Mutating a minibinder against a Ner winged helix-turn-helix domain

A valine set directly after an arginine, on a helix edged by charged loops, marks the site considered here on the Ner winged helix-turn-helix DNA-binding domain-containing protein of Rhodopseudomonas. All structures are models, and every effect on binding is a computed estimate that has not been checked by experiment.

Target sequence: MQRRTWDRYSIKAEIERRGESLTGLAIDADLEKSACRVALVRRNIRGEKVIAAFLGVSVEELWPDRYKAPKRKTIAERERLARQKRDATPDIGEAA

Starting 66-residue binder: SFDFEIDNLSPIEFFDYLQSYFDRNGLDEDFDEILELFALYQDGELSDEEFIRRANRYARRVLSRR

The two are predicted to dock like this:
Amino acid sequence: MQRRTWDRYSIKAEIERRGESLTGLAIDADLEKSACRVALVRRNIRGEKVIAAFLGVSVEELWPDRYKAPKRKTIAERERLARQKRDATPDIGEAA
Amino acid sequence: SFDFEIDNLSPIEFFDYLQSYFDRNGLDEDFDEILELFALYQDGELSDEEFIRRANRYARRVLSRR
Repeated sequence: MQRRTWDRYSIKAEIERRGESLTGLAIDADLEKSACRVALVRRNIRGEKVIAAFLGVSVEELWPDRYKAPKRKTIAERERLARQKRDATPDIGEAA
Repeated sequence: SFDFEIDNLSPIEFFDYLQSYFDRNGLDEDFDEILELFALYQDGELSDEEFIRRANRYARRVLSRR
């Protein structure tokens, strides 16, 4: 779909419009019943492939950001996360 | 059981446990609320603890319906 952005609602709606359900697709593919529904909210390559094959598109077209190269953290993000870990450590419990 | 194991589970571990549990018990259609809670957790809207508490509360409510 050159002009269409997919989200979990539009993916589900298109599958149902074509007369199927996410549960039915997962069962037909011998996956856990929720595999395709889980694929809508987090990585699940088997469910993702089933949905993509049914819709006639690629996994990357449906979820372009899931398998990108890791995004570099900014210096500010790295400093914030490091400070959070130091501040969030309870009693370290290290005896000298 | 749910209650004593929750203190030792990360949100991802608890999500995967609930997915398997709901699938095996024929509750896969009731799983959508947990999917929504997990999406909020991934967006930073819920803390680890808040996700686990809300997902557990919902799961217990579903399991007690008869």

All mutations are in the binder. Each round is made from and compared with the baseline, the best design so far. The first baseline is the starting design, which the modelling cannot place reliably on the target.

Round 1 introduces F15T and D23W in the first helix, and the variant is a poorer predicted binder. It trades away one aromatic ring and adds another, but with no dependable pose before or after, contacts offer no explanation.

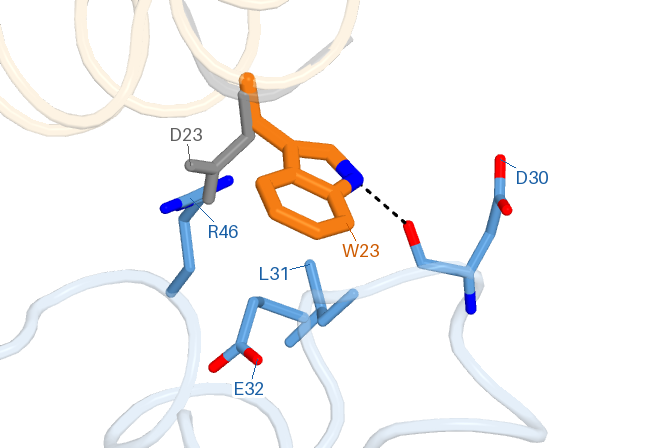
D23W near target Leu31, Glu32 and Arg46, with the old binder superposed on the new pose (old side chain gray, new one orange, target residues blue). Here and below, any dashes link polar atoms that lie close in one sampled model; some don't hold up in repeat predictions, and the text doesn't count them.

Round 2 pairs F15Y with E36A and underperforms in silico. The first helix gains a hydroxyl, the second loses a charge, and the placement stays uncertain.

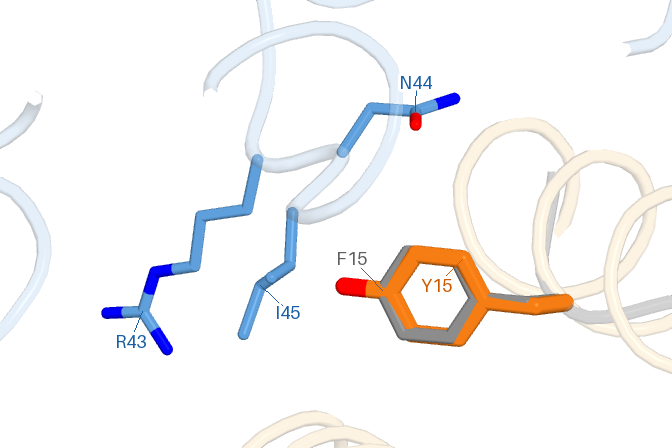
F15Y near target Arg43, Asn44 and Ile45, with the old binder superposed on the new pose.

In round 3, Q19E and E36Q are together computed to be unfavorable. In effect a negative charge moves from the second helix to the first, and no clear binding mode emerges.

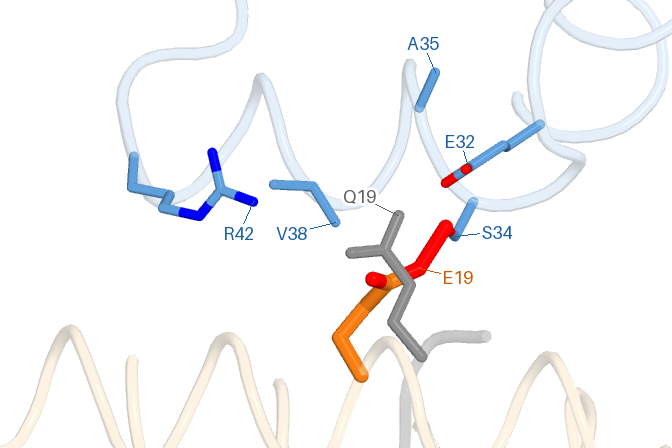
Q19E with target Glu32, Ser34, Val38 and Arg42.

Round 4, with D28E and F31M in the second helix, leaves predicted binding about the same. One site stays acidic and the other hydrophobic. The pose is still unresolved, and neither mutation is kept.

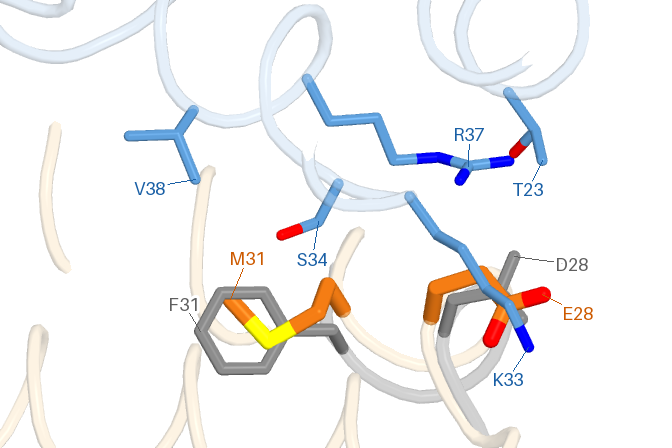
D28E and F31M with target Lys33, Ser34, Arg37 and Val38.

The F15E and E36Y variant of round 5 is expected to be a weaker binder. An aromatic and an acidic position exchange character, again without a trustworthy interface to interpret.

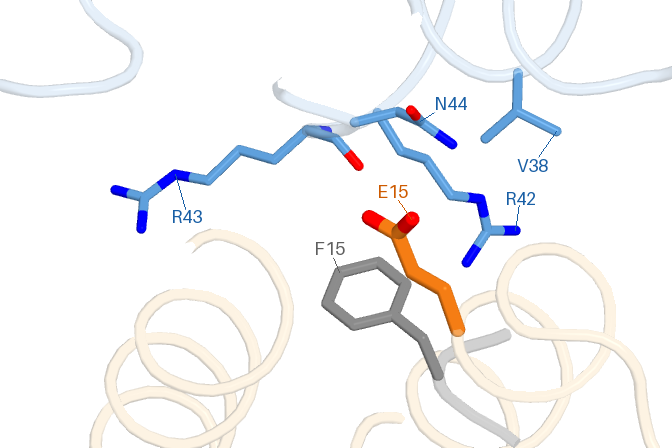
F15E near target Val38, Arg42 and Asn44, with the old binder superposed on the new pose.

Round 6 combines F15L, D32E and E36A, giving a poorer predicted binder. Leucine keeps binder position 15 hydrophobic, but the complex remains ill defined and the loss cannot be assigned to one mutation.

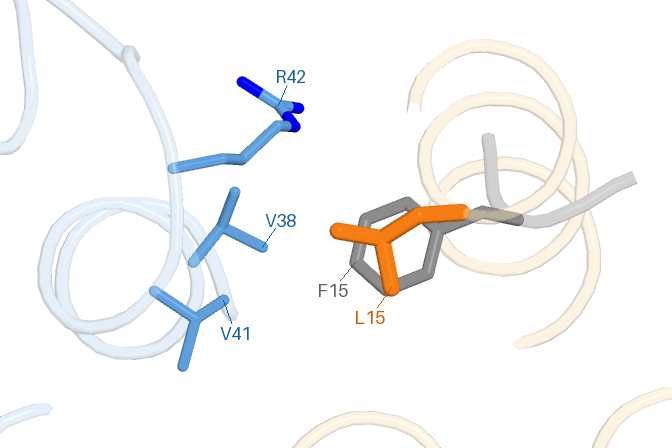
F15L with target Val38, Val41 and Arg42.

Round 7 makes D28Q, L35A, E36L and F38T, a set computed to be unfavorable. Two large hydrophobic side chains on the second helix shrink, which may remove useful surface, though no reliable pose exists to confirm it.

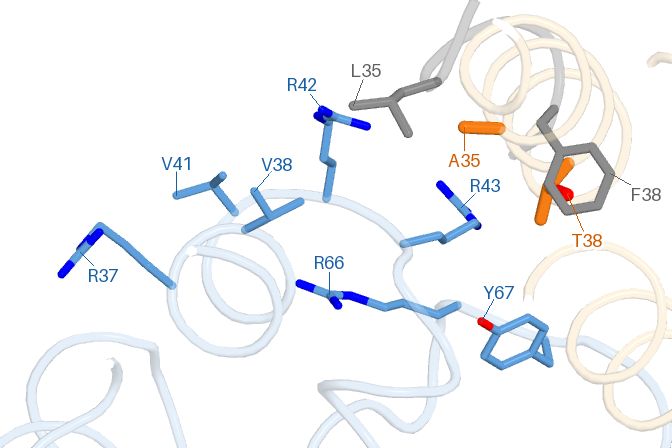
L35A and F38T with target Arg37, Val38, Val41 and Arg42.

With E29Q, L35Q and E36D, round 8 underperforms in silico and also fails to dock convincingly. Every variant so far that replaces the binder's Phe15 or Glu36 has fared worse, although always alongside other mutations. The starting design remains the baseline.

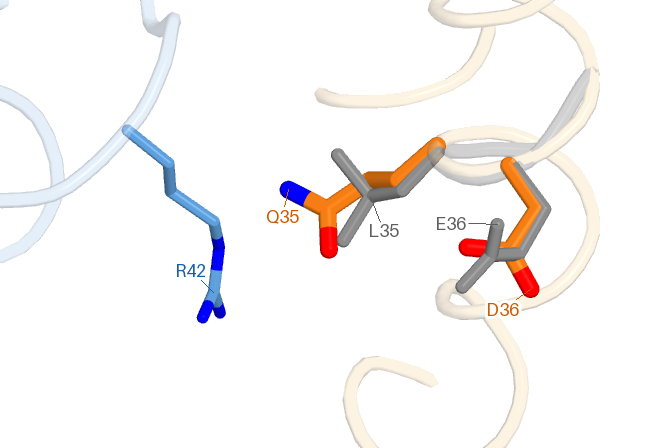
L35Q and E36D near target Arg42, with the old binder superposed on the new pose.

Round 9 introduces D7E, D23T and D28S, and the result is a better predicted binder. A well-defined pose appears. The binder's Thr23 rests against target Glu32, while its Ser28 hydrogen-bonds to that glutamate, lies against target Lys33 and makes a backbone hydrogen bond with target Arg37. Binder Glu7, in a loop, has no lasting contact. Replacing two aspartates with small hydroxyl side chains plausibly relieves repulsion from the target's glutamate, though their separate contributions are unknown. All three mutations enter the baseline.

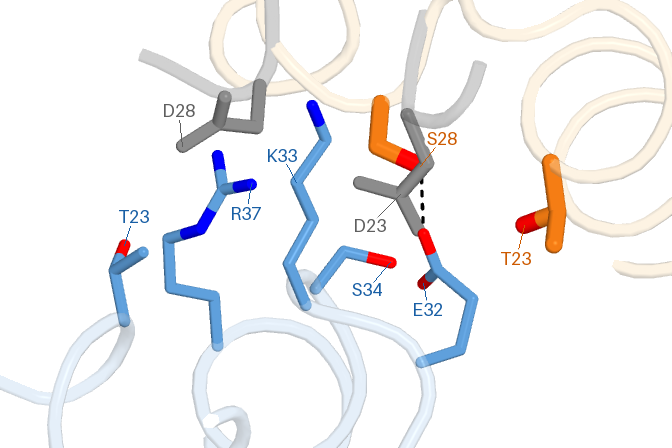
D28S and D23T with target Glu32, Lys33 and Arg37.

In round 10, S28D and Q42D yield a design expected to be a weaker binder. The defined pose is lost. Aspartate at binder position 28 returns a negative charge to the neighborhood of target Glu32, where serine formed a hydrogen bond. The binder's Gln42 had touched target Val41 and hydrogen-bonded to its backbone, a role the shorter aspartate may be unable to fill. Either mutation could be responsible.

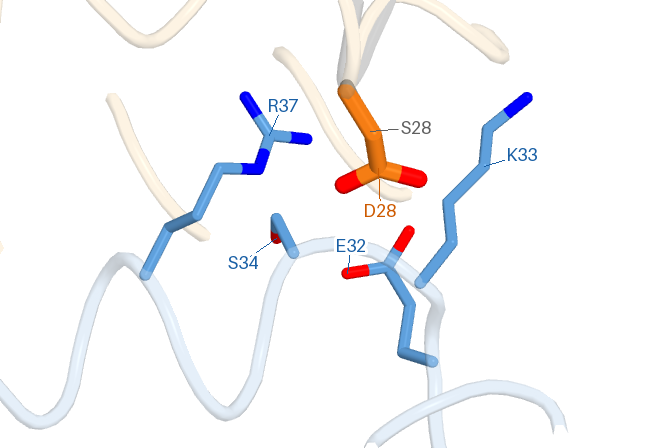
S28D with target Glu32, Lys33 and Arg37, with the variant superposed on the earlier design's pose.

Round 11, carrying Q19Y and E29D, outperforms the baseline in silico. The binder's Gln19 contacted only target Val38. Tyr19 keeps that contact, leans on target Glu32 and hydrogen-bonds to both Glu32 and Asn44 of the target, suggesting that a ring with a polar tip suits this boundary between hydrophobic and polar surface. Binder Asp29 preserves the salt bridge that glutamate made with target Lys33. The pose shifts, separating binder Phe15 from target Val41 and binder Ala39 from target Arg8, and breaking the backbone hydrogen bond between binder Ser28 and target Arg37. Both mutations are carried forward.

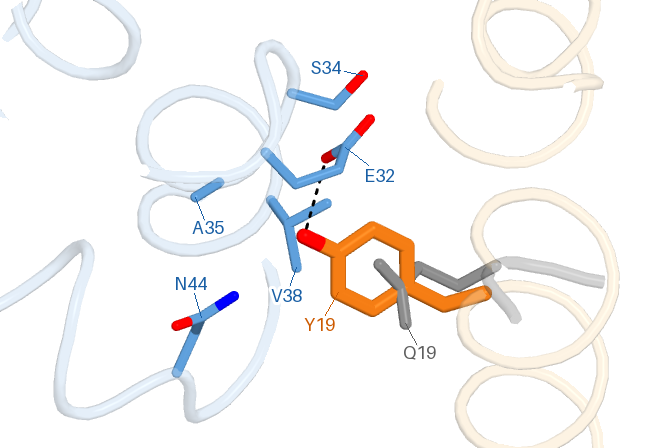
Q19Y with target Glu32, Val38 and Asn44.

Round 12 applies T23D, S28D and A39V, producing a much poorer predicted binder. The complex no longer settles into a reliable arrangement. Two carboxylates replace the binder residues that met target Glu32, consistent with the repulsion inferred earlier. The binder's Ala39 only grazed target Arg8 and Val41, and the effect of valine there cannot be separated from the rest.

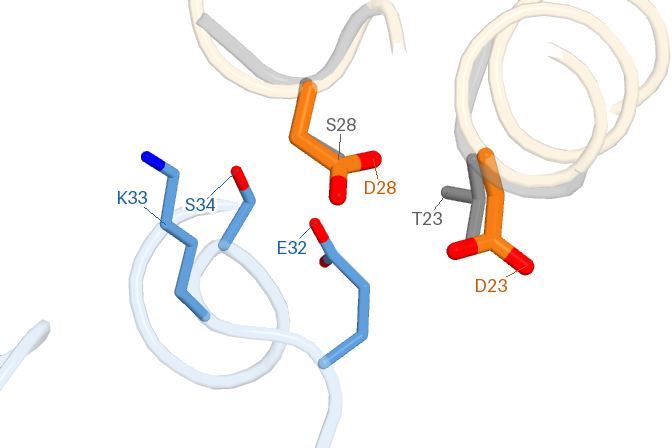
S28D and T23D with target Glu32, Lys33 and Ser34, with the variant superposed on the earlier design's pose.

The round 13 mutations, I12L and A39P, are jointly computed to be favorable. Binder Leu12 lies against target Arg42 just as isoleucine did. In the second helix, Pro39 sits against target Arg8 and Val41, which alanine scarcely reached. Proline often disrupts helices, but here its compact ring may fill a small gap. Binder Phe15 regains target Val41, while binder Phe38 loses target Arg42. This variant becomes the baseline.

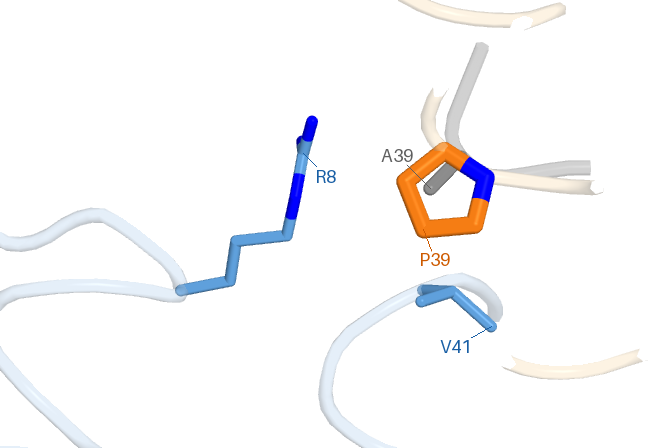
A39P with target Arg8 and Val41.

Round 14 brings F4I, L12E, F14M and L35I, and the design is expected to be a stronger binder. Binder positions 4 and 14 make no consistent target contact before or after. Binder Glu12 keeps the contact with target Arg42 and offers a complementary charge, although no salt bridge is seen. Binder Ile35 retains leucine's contacts with target Arg37 and Val38 and adds Val41. The binder's Phe31 now meets target Val38 and its Phe38 recovers target Arg42, while its Gln42 no longer rests on target Val41. Closer hydrophobic packing may underlie the gain, but no single mutation can be credited. All four are kept.

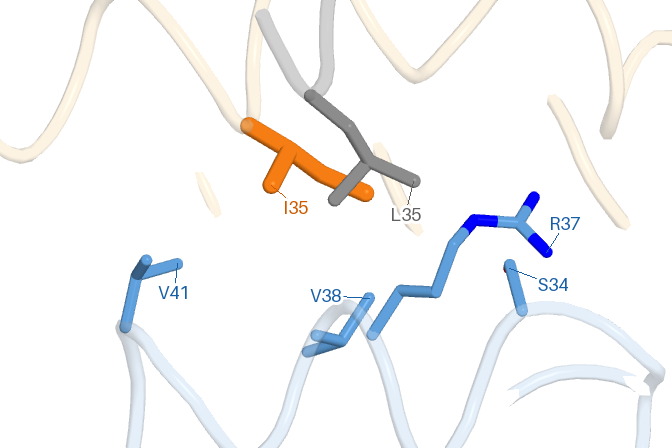
L35I with target Arg37, Val38 and Val41.

In round 15, D43N and L63A give a better predicted binder. Binder Asp43 had formed a salt bridge with target Arg8. Asn43 makes no steady contact, and the binder's Glu36 pairs with that arginine instead. Position 63, in the binder's third helix, stays off the interface with either side chain. The new pairing may be better placed, but the contacts do not clearly explain the gain. Both mutations join the baseline.

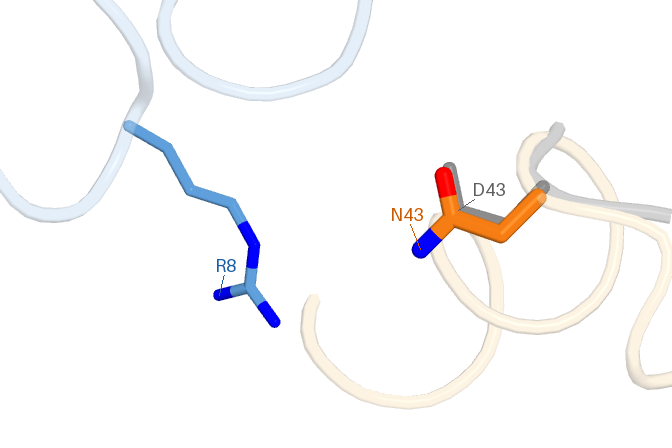
D43N with target Arg8.

Round 16 combines E12I, Y19E, T23D and D29E, and underperforms by a wide margin in silico. Binder Glu19 still touches target Val38, but gives up tyrosine's hydrogen bond and packing with target Glu32 and bonds to target Ser34 instead. Binder Asp23 sits against target Glu32, so like charges probably crowd this spot. The binder's Ser28 switches its hydrogen bond from that glutamate to target Arg37. Binder Glu29 loses the salt bridge to target Lys33 and only brushes Arg37, and binder Ile12 hardly reaches target Arg42. Since both residues made their contacts in earlier designs, these losses may depend on context. Binder Phe38 also parts from target Val41, and binder Pro39 from target Arg8.

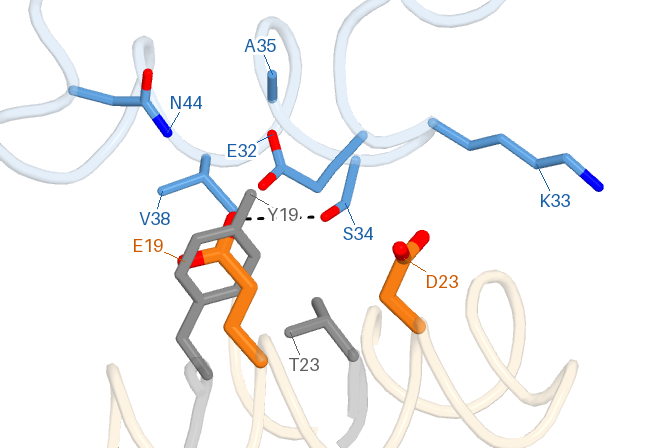
Y19E and T23D with target Glu32, Ser34, Val38 and Asn44.

Round 17 makes F31L and F38W, which are computed to be strongly unfavorable together. Where the binder's Phe31 lay against target Val38, the smaller leucine merely skims target Ser34. Binder Trp38 still contacts target Val41 and Arg42, but the pose shifts. Binder Tyr19 stops packing against target Glu32, and binder Gln42 loses its hydrogen bond to the target's Val41 backbone. Less bulk at one site and more at the other may unseat the second helix.

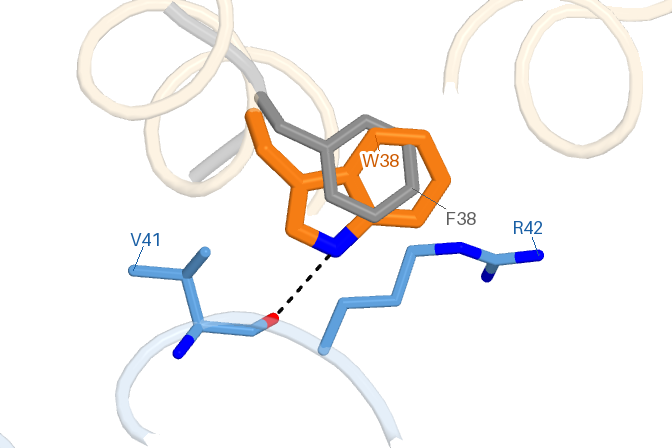
F38W with target Val41 and Arg42, with the old binder superposed on the new pose.

The best design overall is that of round 15, a far better predicted binder than the start, with a confidently modelled interface. It carries F4I, D7E, I12E, F14M, Q19Y, D23T, D28S, E29D, L35I, A39P, D43N and L63A.

Final sequence: SFDIEIENLSPEEMFDYLYSYFTRNGLSDDFDEIIELFPLYQNGELSDEEFIRRANRYARRVASRR

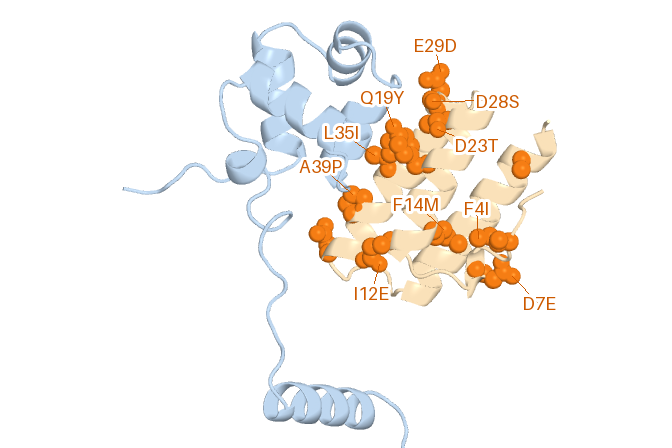
The final complex, with the target pale blue, the binder pale orange and side chains that differ from the start as orange spheres.

The predictions favor a binder that covers target Val38 and Val41 with closely fitted hydrophobic side chains, here Phe15, Phe31, Ile35, Phe38 and Pro39. Around this core, they favor acids facing the target's basic residues: binder Asp16 and Glu12 at Arg42, Asp29 at Lys33, Asp32 at Arg37 and Glu36 at Arg8. Target Glu32 is best met by neutral, hydroxyl-bearing side chains, as supplied by binder Tyr19, Thr23 and Ser28, while binder Gln42 provides a hydrogen bond to the target's Val41 backbone. The models argue against acids at binder positions 19, 23 and 28, and against shrinking Phe31 while enlarging Phe38, though each of these cautions rests on mutations tested in combination.